A binder for this site on the flagellar protein FliL faced a mixed chemical problem. The strands and adjoining loops presented hydrophobic side chains, which favor burial, right beside lysines, amides and backbone groups, which need polar partners once water is displaced. Every structure and outcome described here came from computation, not from measurement.

Target sequence: MKAWILMVMALMLPMAAMAEEAKEGEPKVSYISLSPPFVGNYALDGGPKLRVYKADVALRVNSDAAATAVKHHEPLIRNQLVALFTQQNLESMSNVEAKEKLRQEALKQVQQVLENEEGKPLVDDLLFNNLIVQ

Starting minibinder, 94 residues: SEEEERARRIARRYLRRLEREIRESERGRRYPGLAEEFLRSPEFREIKEDLERAFFIFQIEDEEEVEALGEIAIPHFLRYALRWIERAARRRRQ

Here is the predicted structure of the unmutated complex.
Amino acid sequence: MKAWILMVMALMLPMAAMAEEAKEGEPKVSYISLSPPFVGNYALDGGPKLRVYKADVALRVNSDAAATAVKHHEPLIRNQLVALFTQQNLESMSNVEAKEKLRQEALKQVQQVLENEEGKPLVDDLLFNNLIVQ
Amino acid sequence: SEEEERARRIARRYLRRLEREIRESERGRRYPGLAEEFLRSPEFREIKEDLERAFFIFQIEDEEEVEALGEIAIPHFLRYALRWIERAARRRRQ
Repeated sequence: MKAWILMVMALMLPMAAMAEEAKEGEPKVSYISLSPPFVGNYALDGGPKLRVYKADVALRVNSDAAATAVKHHEPLIRNQLVALFTQQNLESMSNVEAKEKLRQEALKQVQQVLENEEGKPLVDDLLFNNLIVQ
Repeated sequence: SEEEERARRIARRYLRRLEREIRESERGRRYPGLAEEFLRSPEFREIKEDLERAFFIFQIEDEEEVEALGEIAIPHFLRYALRWIERAARRRRQ
């Protein structure tokens, strides 16, 4: 009975060693929140319905240099994302699959901005911490 | 609820601004009877409900976000209102 407990504890030792090695070789992951949240309109069709969104966006980076560059270029990144969100329509904002496509396109466009400004994409993920659509 | 009441209060502020902007617009001054007809219309009632819903759903906590949503909503609804007035005016011109 106690031998099985020791075997479980032995399996956990590599995890501690991996955490220490990860400290030496792992990227410094951090998240840059784009504040304030994005508030804007989409599906501009001249109709009576108010089509508005609120998006809380965070960018994942894996180095201090990338984080600094993202913060430096935040106005350009914000302008690019505003343009993208304004171009959305009812279908592209309507469901989980459409919102995932939007998330992937937003990441691509942020990476393009940073490629143009810094020579590298720098950001490896974009998250909607919240995306409310009317 | 308290959130619903807050949303209605904020929406009423922007609805009063929208009503003023409709009446004071070039088309509203040119067709004041049609402007008043629009403000009594089912379409304007839907605008009131839509704006109240937007302020409620977004759970906006600070005045900068309130202003951002309001500054989007006013031009949107004004454009719709002025188009409605112009179409109504055309129907009455022969």

The binder met the site with helices 4 and 5. Each mutant was built on the incumbent, meaning the best design up to that point, and compared with it. All replacements were in the binder.

## Mutant 1: R27->L

R27->L left predicted binding about the same. Neither arginine nor leucine at this helix 2 position kept up any contact with the target, which probably explains the indifference. The starting design remained the incumbent.

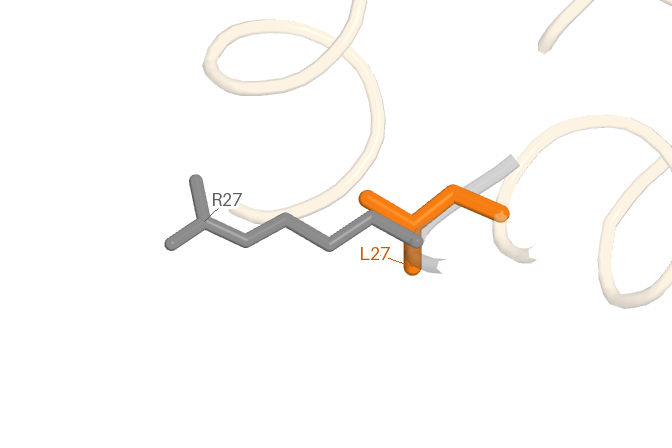
R27->L, with the old side chain gray and the new one orange; target residues, blue in the close-ups, were too distant to appear here. Throughout, dashed lines are the polar contacts of just the one model drawn; the description keeps to bonds found in a majority of the models.

## Mutant 2: F58->V, E65->R

Pairing F58->V with E65->R made predicted binding weaker. On helix 4, F58 had lain across the target's V52, Y53, K54 and I132, of which valine reached only K54. On helix 5, E65 had formed a salt bridge with that lysine, whereas arginine rested against the target's P37. Both the smaller side chain and the charge reversal could have contributed, and neither was kept.

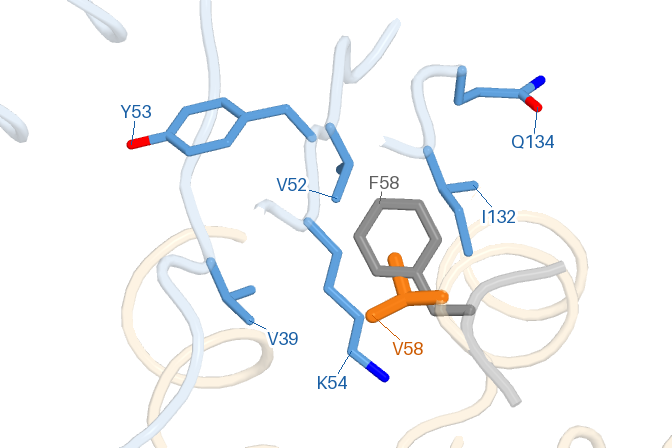
F58->V beside the target's V52, Y53, K54 and I132.

## Mutant 3: F58->N

With F58->N alone, predicted binding was essentially unchanged. Asparagine touched only the target's V52, but the binder's neighboring Q59 took over the backbone hydrogen bond to the target's K54 and the contact with I132. That compensation may have made the ring dispensable. The incumbent kept F58.

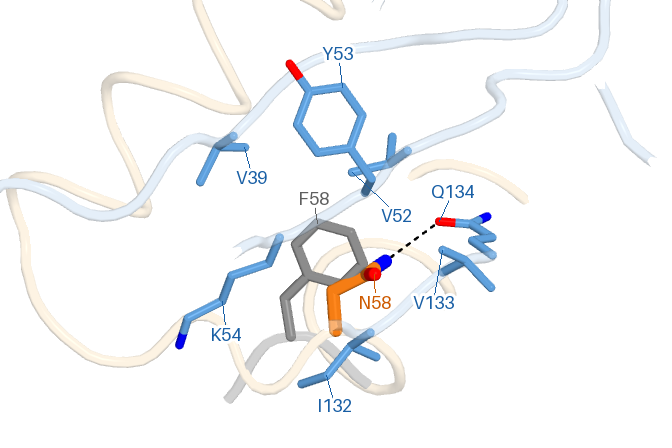
F58->N among the target's V52, Y53, K54, I132 and Q134.

## Mutant 4: L51->V, R83->L

Predicted binding was far weaker after L51->V and R83->L, and the pair was dropped. L51 on helix 4 had only grazed the target's L50, as R83 on helix 5 had the target's G46. The mutant could not be placed reliably on FliL, so its contacts were unknown, and the slight original ones did not explain so large a loss.

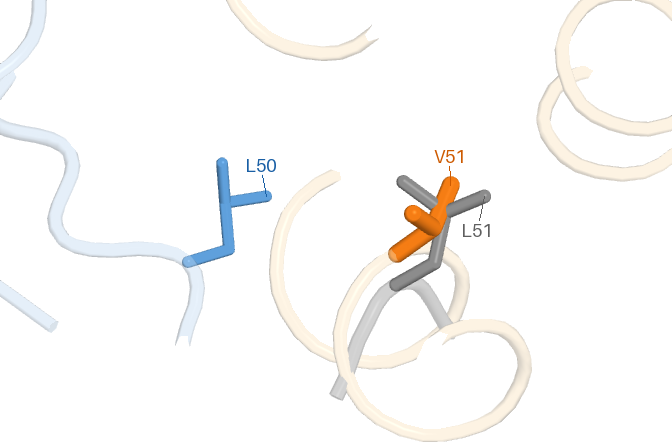
L51->V next to the target's L50.

## Mutant 5: R53->E, A54->T, I60->L

Together, R53->E, A54->T and I60->L gave stronger predicted binding. On helix 4, R53 had leaned on the target's Q134, while glutamate formed a salt bridge with the target's K49. T54 lost alanine's backbone hydrogen bond to Q134 and lightly touched the target's L50, V52 and Q134. In the loop, L60 reached the target's K54, where isoleucine had made no lasting contact.

An acid facing a lysine made chemical sense, though this mutant could not apportion the credit. All three replacements entered the new incumbent.

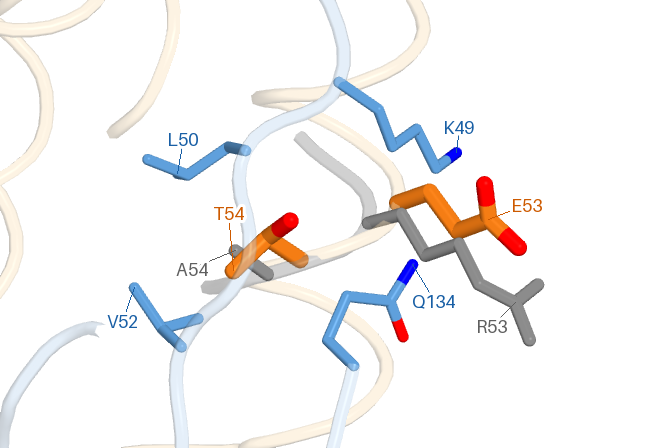
A54->T and R53->E with the target's K49, L50, V52 and Q134.

## Mutant 6: L51->S

The single replacement L51->S made predicted binding much weaker and was discarded. Serine lost only a glancing contact with the target's L50, but nearby D50 and E53 on the binder also let go of the target's K49, and D50 lost its hydrogen bond to the L50 backbone. Leucine may have held helix 4 in position through packing within the binder, which would also fit the mutant containing L51->V.

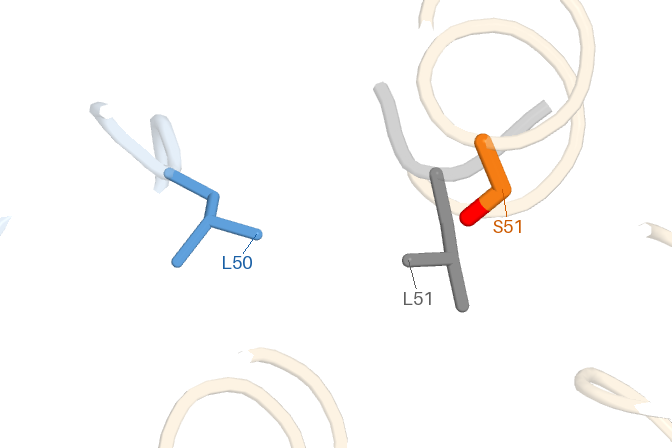
L51->S near the target's L50.

## Mutant 7: I57->L, E65->D, I72->E

Combining I57->L, E65->D and I72->E led to far weaker predicted binding. L57 on helix 4 sat more firmly against the target's Q134, but aspartate, one methylene shorter than E65, lost the salt bridge to the target's K54. I72 on helix 5 had covered the target's V39, G40 and N41, whereas glutamate merely brushed N41. Shorter reach and a charge on a largely nonpolar patch were both plausible costs. The incumbent stood.

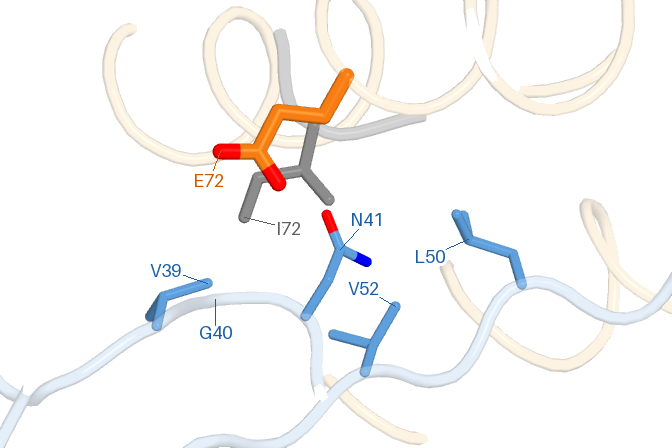
I72->E facing the target's V39, G40 and N41.

## Mutant 8: E53->P, E65->Q

E53->P with E65->Q weakened predicted binding, so neither was retained. Proline gave up the salt bridge to the target's K49 and, lacking a backbone NH, may have distorted helix 4. Q65 touched the target's P37 and hydrogen-bonded to its K54, but offered no opposite charge. These effects could not be separated.

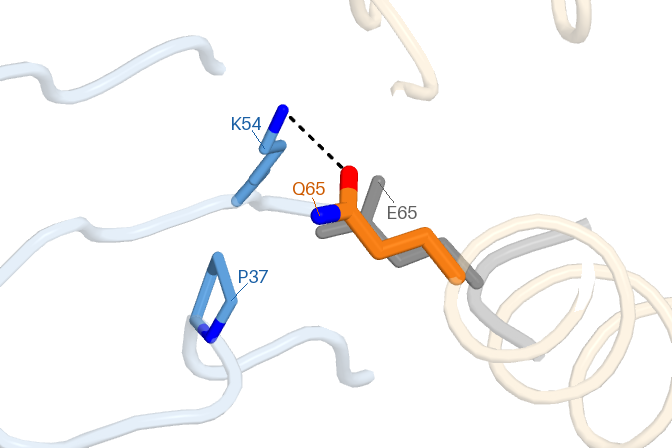
E65->Q with the target's P37 and K54.

## Mutant 9: I57->V, Y80->V

Predicted binding became stronger with I57->V and Y80->V, and both were carried forward. V57 settled against the target's Q134, which isoleucine had only skimmed. V80 on helix 5 preserved tyrosine's contact with the target's P48, and the binder's L69 gained one with the target's V52. Smaller side chains may have let the helices seat more closely, though either replacement could have been responsible.

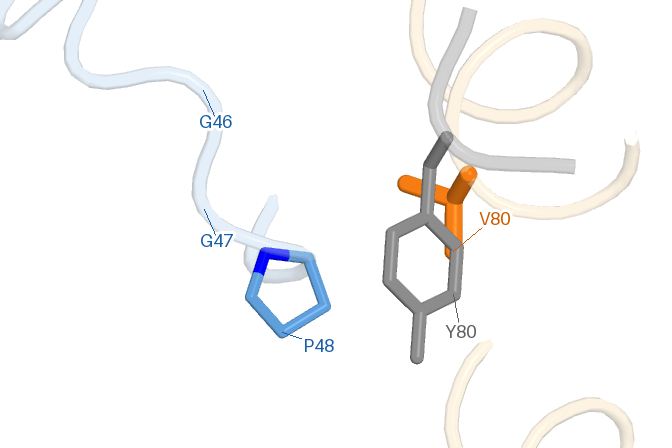
Y80->V beside the target's G46, G47 and P48.

## Mutant 10: T54->A

The reversion T54->A gave weaker predicted binding. Threonine by now rested against the target's Q134, which alanine hardly reached, and the binder's D50 and A73 lost their contacts with the target's L50. This isolated a contribution from T54, probably through filling space that a methyl group could not. Threonine stayed.

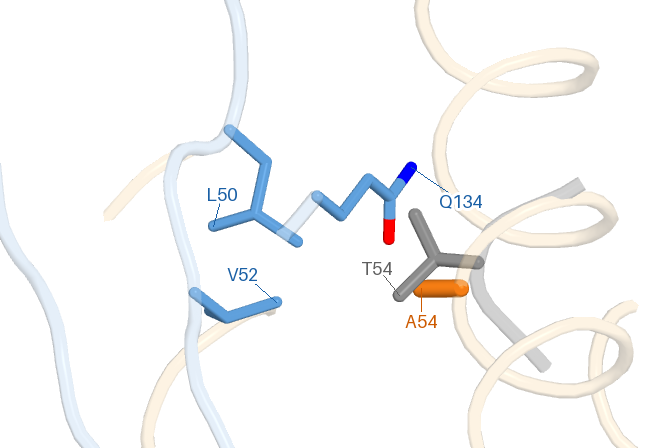
T54->A near the target's L50, V52 and Q134.

## Mutant 11: V57->Q, I72->F, V80->I

After V57->Q, I72->F and V80->I, predicted binding was much weaker. Q57 made only faint contact with the target's I132 and Q134. F72 lay over the target's G40 and N41 but no longer covered V39, while I80 still met the target's P48. A poorer fit at binder position 57 or 72 was a reasonable but unproven explanation. None of the three was adopted.

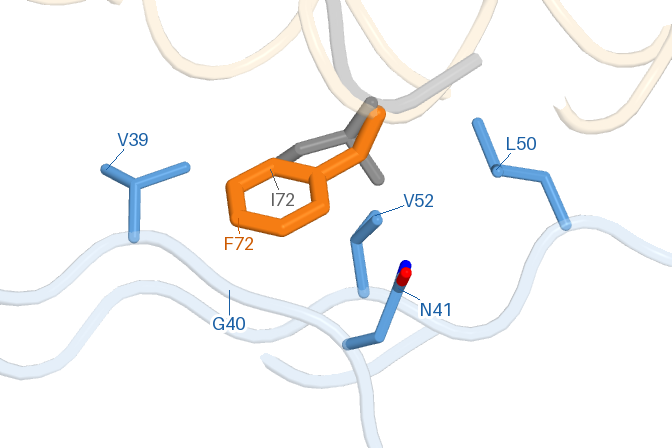
I72->F against the target's V39, G40 and N41.

## Mutant 12: I72->W, A73->K, H76->G

I72->W, A73->K and H76->G left predicted binding far weaker, with no trustworthy model of the complex. In the incumbent, which stayed in place, I72 covered the target's V39 and G40, A73 sat against its L50, and H76 lay along its K49 and L50 while hydrogen-bonding to the loop backbone. Added bulk, a charge beside a leucine and a helix-destabilizing glycine could each have disrupted this face of helix 5.

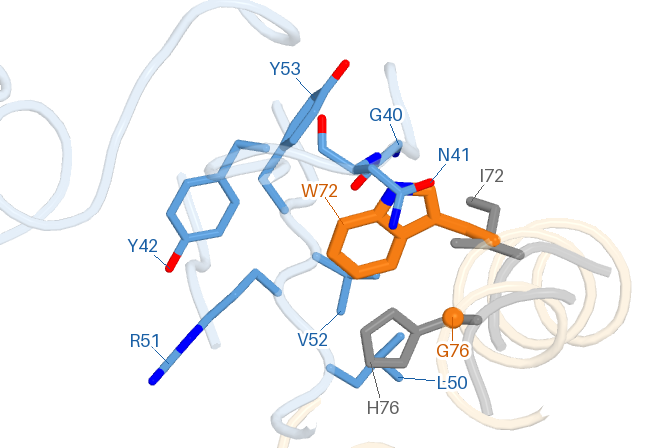
I72->W and H76->G, laid onto the earlier design's pose, near the target's G40, N41, L50 and V52.

## Mutant 13: F58->M

On its own, F58->M made predicted binding stronger and produced a new incumbent. Methionine kept the contacts with the target's V52, Y53, K54 and I132, giving up Q134. The binder's Q59 gained a backbone hydrogen bond to the target's K54 and a contact with I132, although the binder's L60 and L69 loosened.

Asparagine had recruited Q59 in the same way but surrendered most of the packing. Flexible, nonpolar methionine apparently allowed both.

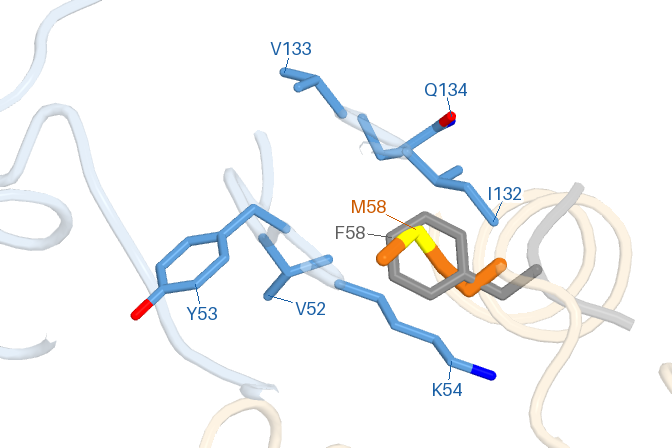
F58->M among the target's V52, Y53, K54 and I132.

## Mutant 14: L69->S

Much weaker predicted binding followed L69->S, so leucine was kept. From helix 5 it had lightly touched the target's V39, L50 and V52, whereas serine grazed only V39. The binder's T54 and M58 also lost their packing against the target's Q134 and I132, respectively. Leucine probably completed a hydrophobic cluster that supported the surrounding interface.

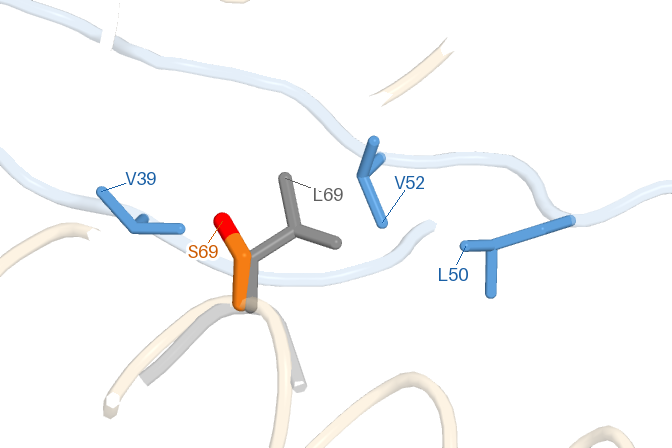
L69->S facing the target's V39, L50 and V52.

## Mutant 15: V57->K, I72->L

V57->K and I72->L made no appreciable difference to predicted binding, and the incumbent held. Lysine only brushed the target's I132 and Q134, while leucine covered the target's V39, G40 and N41 as isoleucine had. This suggested that close packing at binder position 57 was negotiable and that 72 could accept another aliphatic residue of the same size.

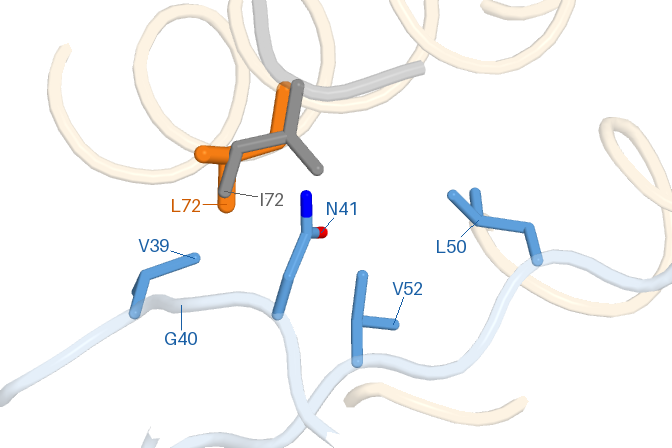
I72->L over the target's V39, G40 and N41.

## Mutant 16: Q59->Y, F77->M

With Q59->Y and F77->M, predicted binding became far weaker. In the loop, Y59 kept the backbone hydrogen bond to the target's K54 but lost contact with I132. On helix 5, methionine abandoned the target's L50, against which F77 had rested. A new salt bridge from the binder's E61 to the target's K54 apparently could not offset the lost packing, and both replacements were rejected.

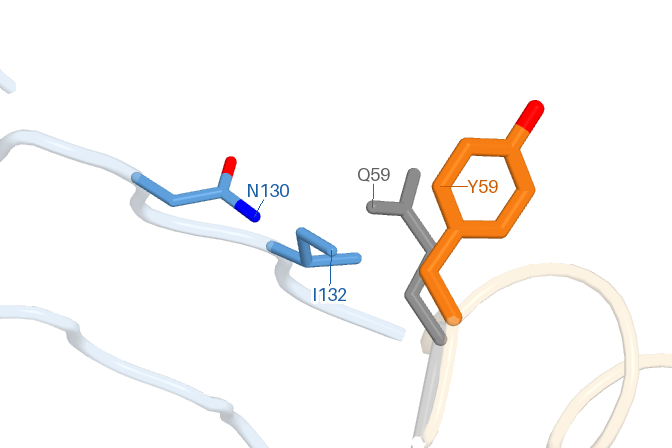
Q59->Y beside the target's N130 and I132.

## Mutant 17: T54->Y, A68->R, F77->Y

Predicted binding stayed roughly level with T54->Y, A68->R and F77->Y. Y54 spread across the target's L50, V52 and Q134 and hydrogen-bonded to the L50 backbone. R68 on helix 5 kept alanine's contact with the target's V39 and bonded to its backbone, while Y77 still met the target's L50. However, the binder's D50 and H76 lost hydrogen bonds to the target's loop, so gains and losses may have cancelled. The incumbent was unchanged.

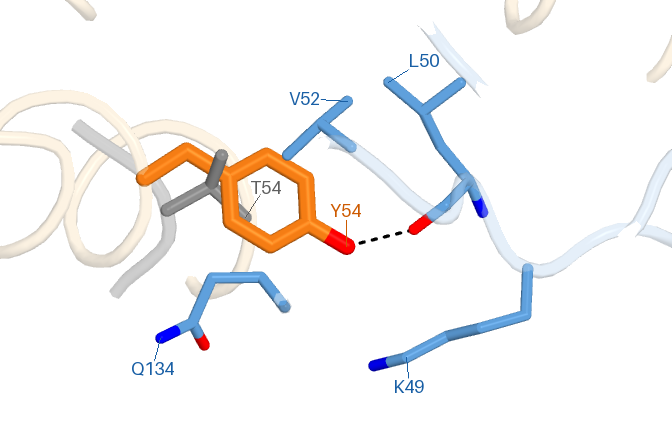
T54->Y with the target's K49, L50, V52 and Q134.

## Mutant 18: D50->Y, L60->Y, H76->W

D50->Y, L60->Y and H76->W resulted in much weaker predicted binding and were not kept. Y50 lay against the target's K49, L50 and Q134 but forfeited aspartate's salt bridge to K49. W76 still touched the target's K49 and L50, without histidine's hydrogen bonds to the P48 and K49 backbone. Y60, like leucine, scarcely met the target's K54. Aromatic bulk seemed a poor substitute for polar pairing here, although no replacement was tested alone.

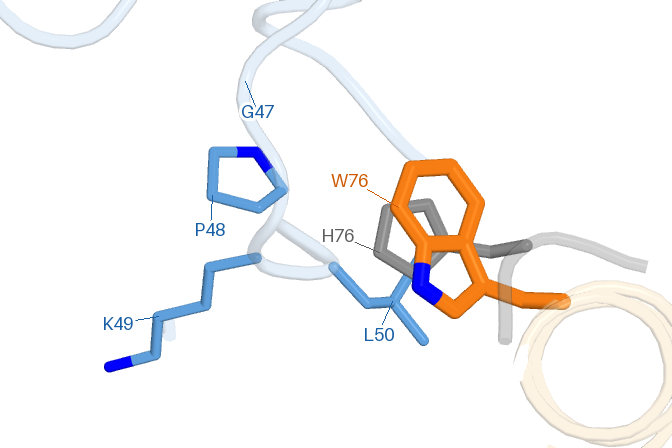
H76->W beside the target's G47, P48, K49 and L50.

## The overall best and what the predictions favored

Mutant 13 was the best design, with far stronger predicted binding than the start. It carried R53->E, A54->T, I57->V, F58->M, I60->L and Y80->V.

Final sequence: SEEEERARRIARRYLRRLEREIRESERGRRYPGLAEEFLRSPEFREIKEDLEETFFVMQLEDEEEVEALGEIAIPHFLRVALRWIERAARRRRQ

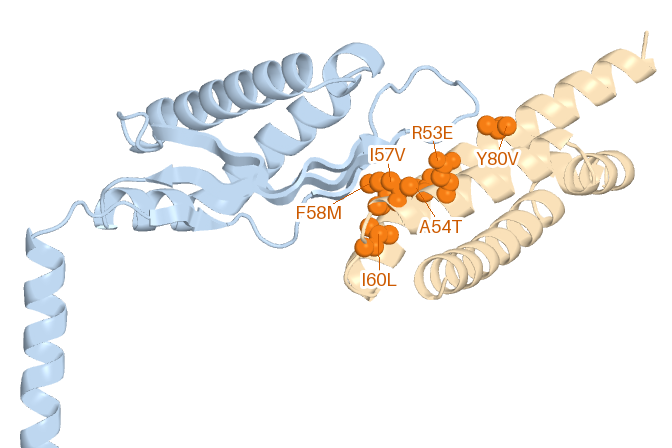
The final complex, with the target pale blue, the binder pale orange and side chains that differ from the start as orange spheres.

Over the target's strands, the predictions favored moderately sized, mostly nonpolar side chains. The clearest cases were methionine at binder position 58, across the target's V52, Y53, K54 and I132, and threonine rather than alanine at binder position 54, against the target's Q134. Leucines at binder positions 51 and 69 mattered far more than their light contacts implied. Combined replacements pointed less firmly to isoleucine or leucine at 72, an aromatic ring at 77, and valines at 57 and 80.

Around that packing, the favored designs supplied specific polar partners: E65 for the target's K54, an acid on helix 4 for the target's K49 (D50 in the final model), and H76 and Q59 for hydrogen bonds involving the backbone. The predictions argued against serine at 51 or 69 and, in combined mutants, against shortening, neutralizing or reversing E65, placing an acid or a large ring at 72, and trading the polar contacts of D50 and H76 for aromatic bulk.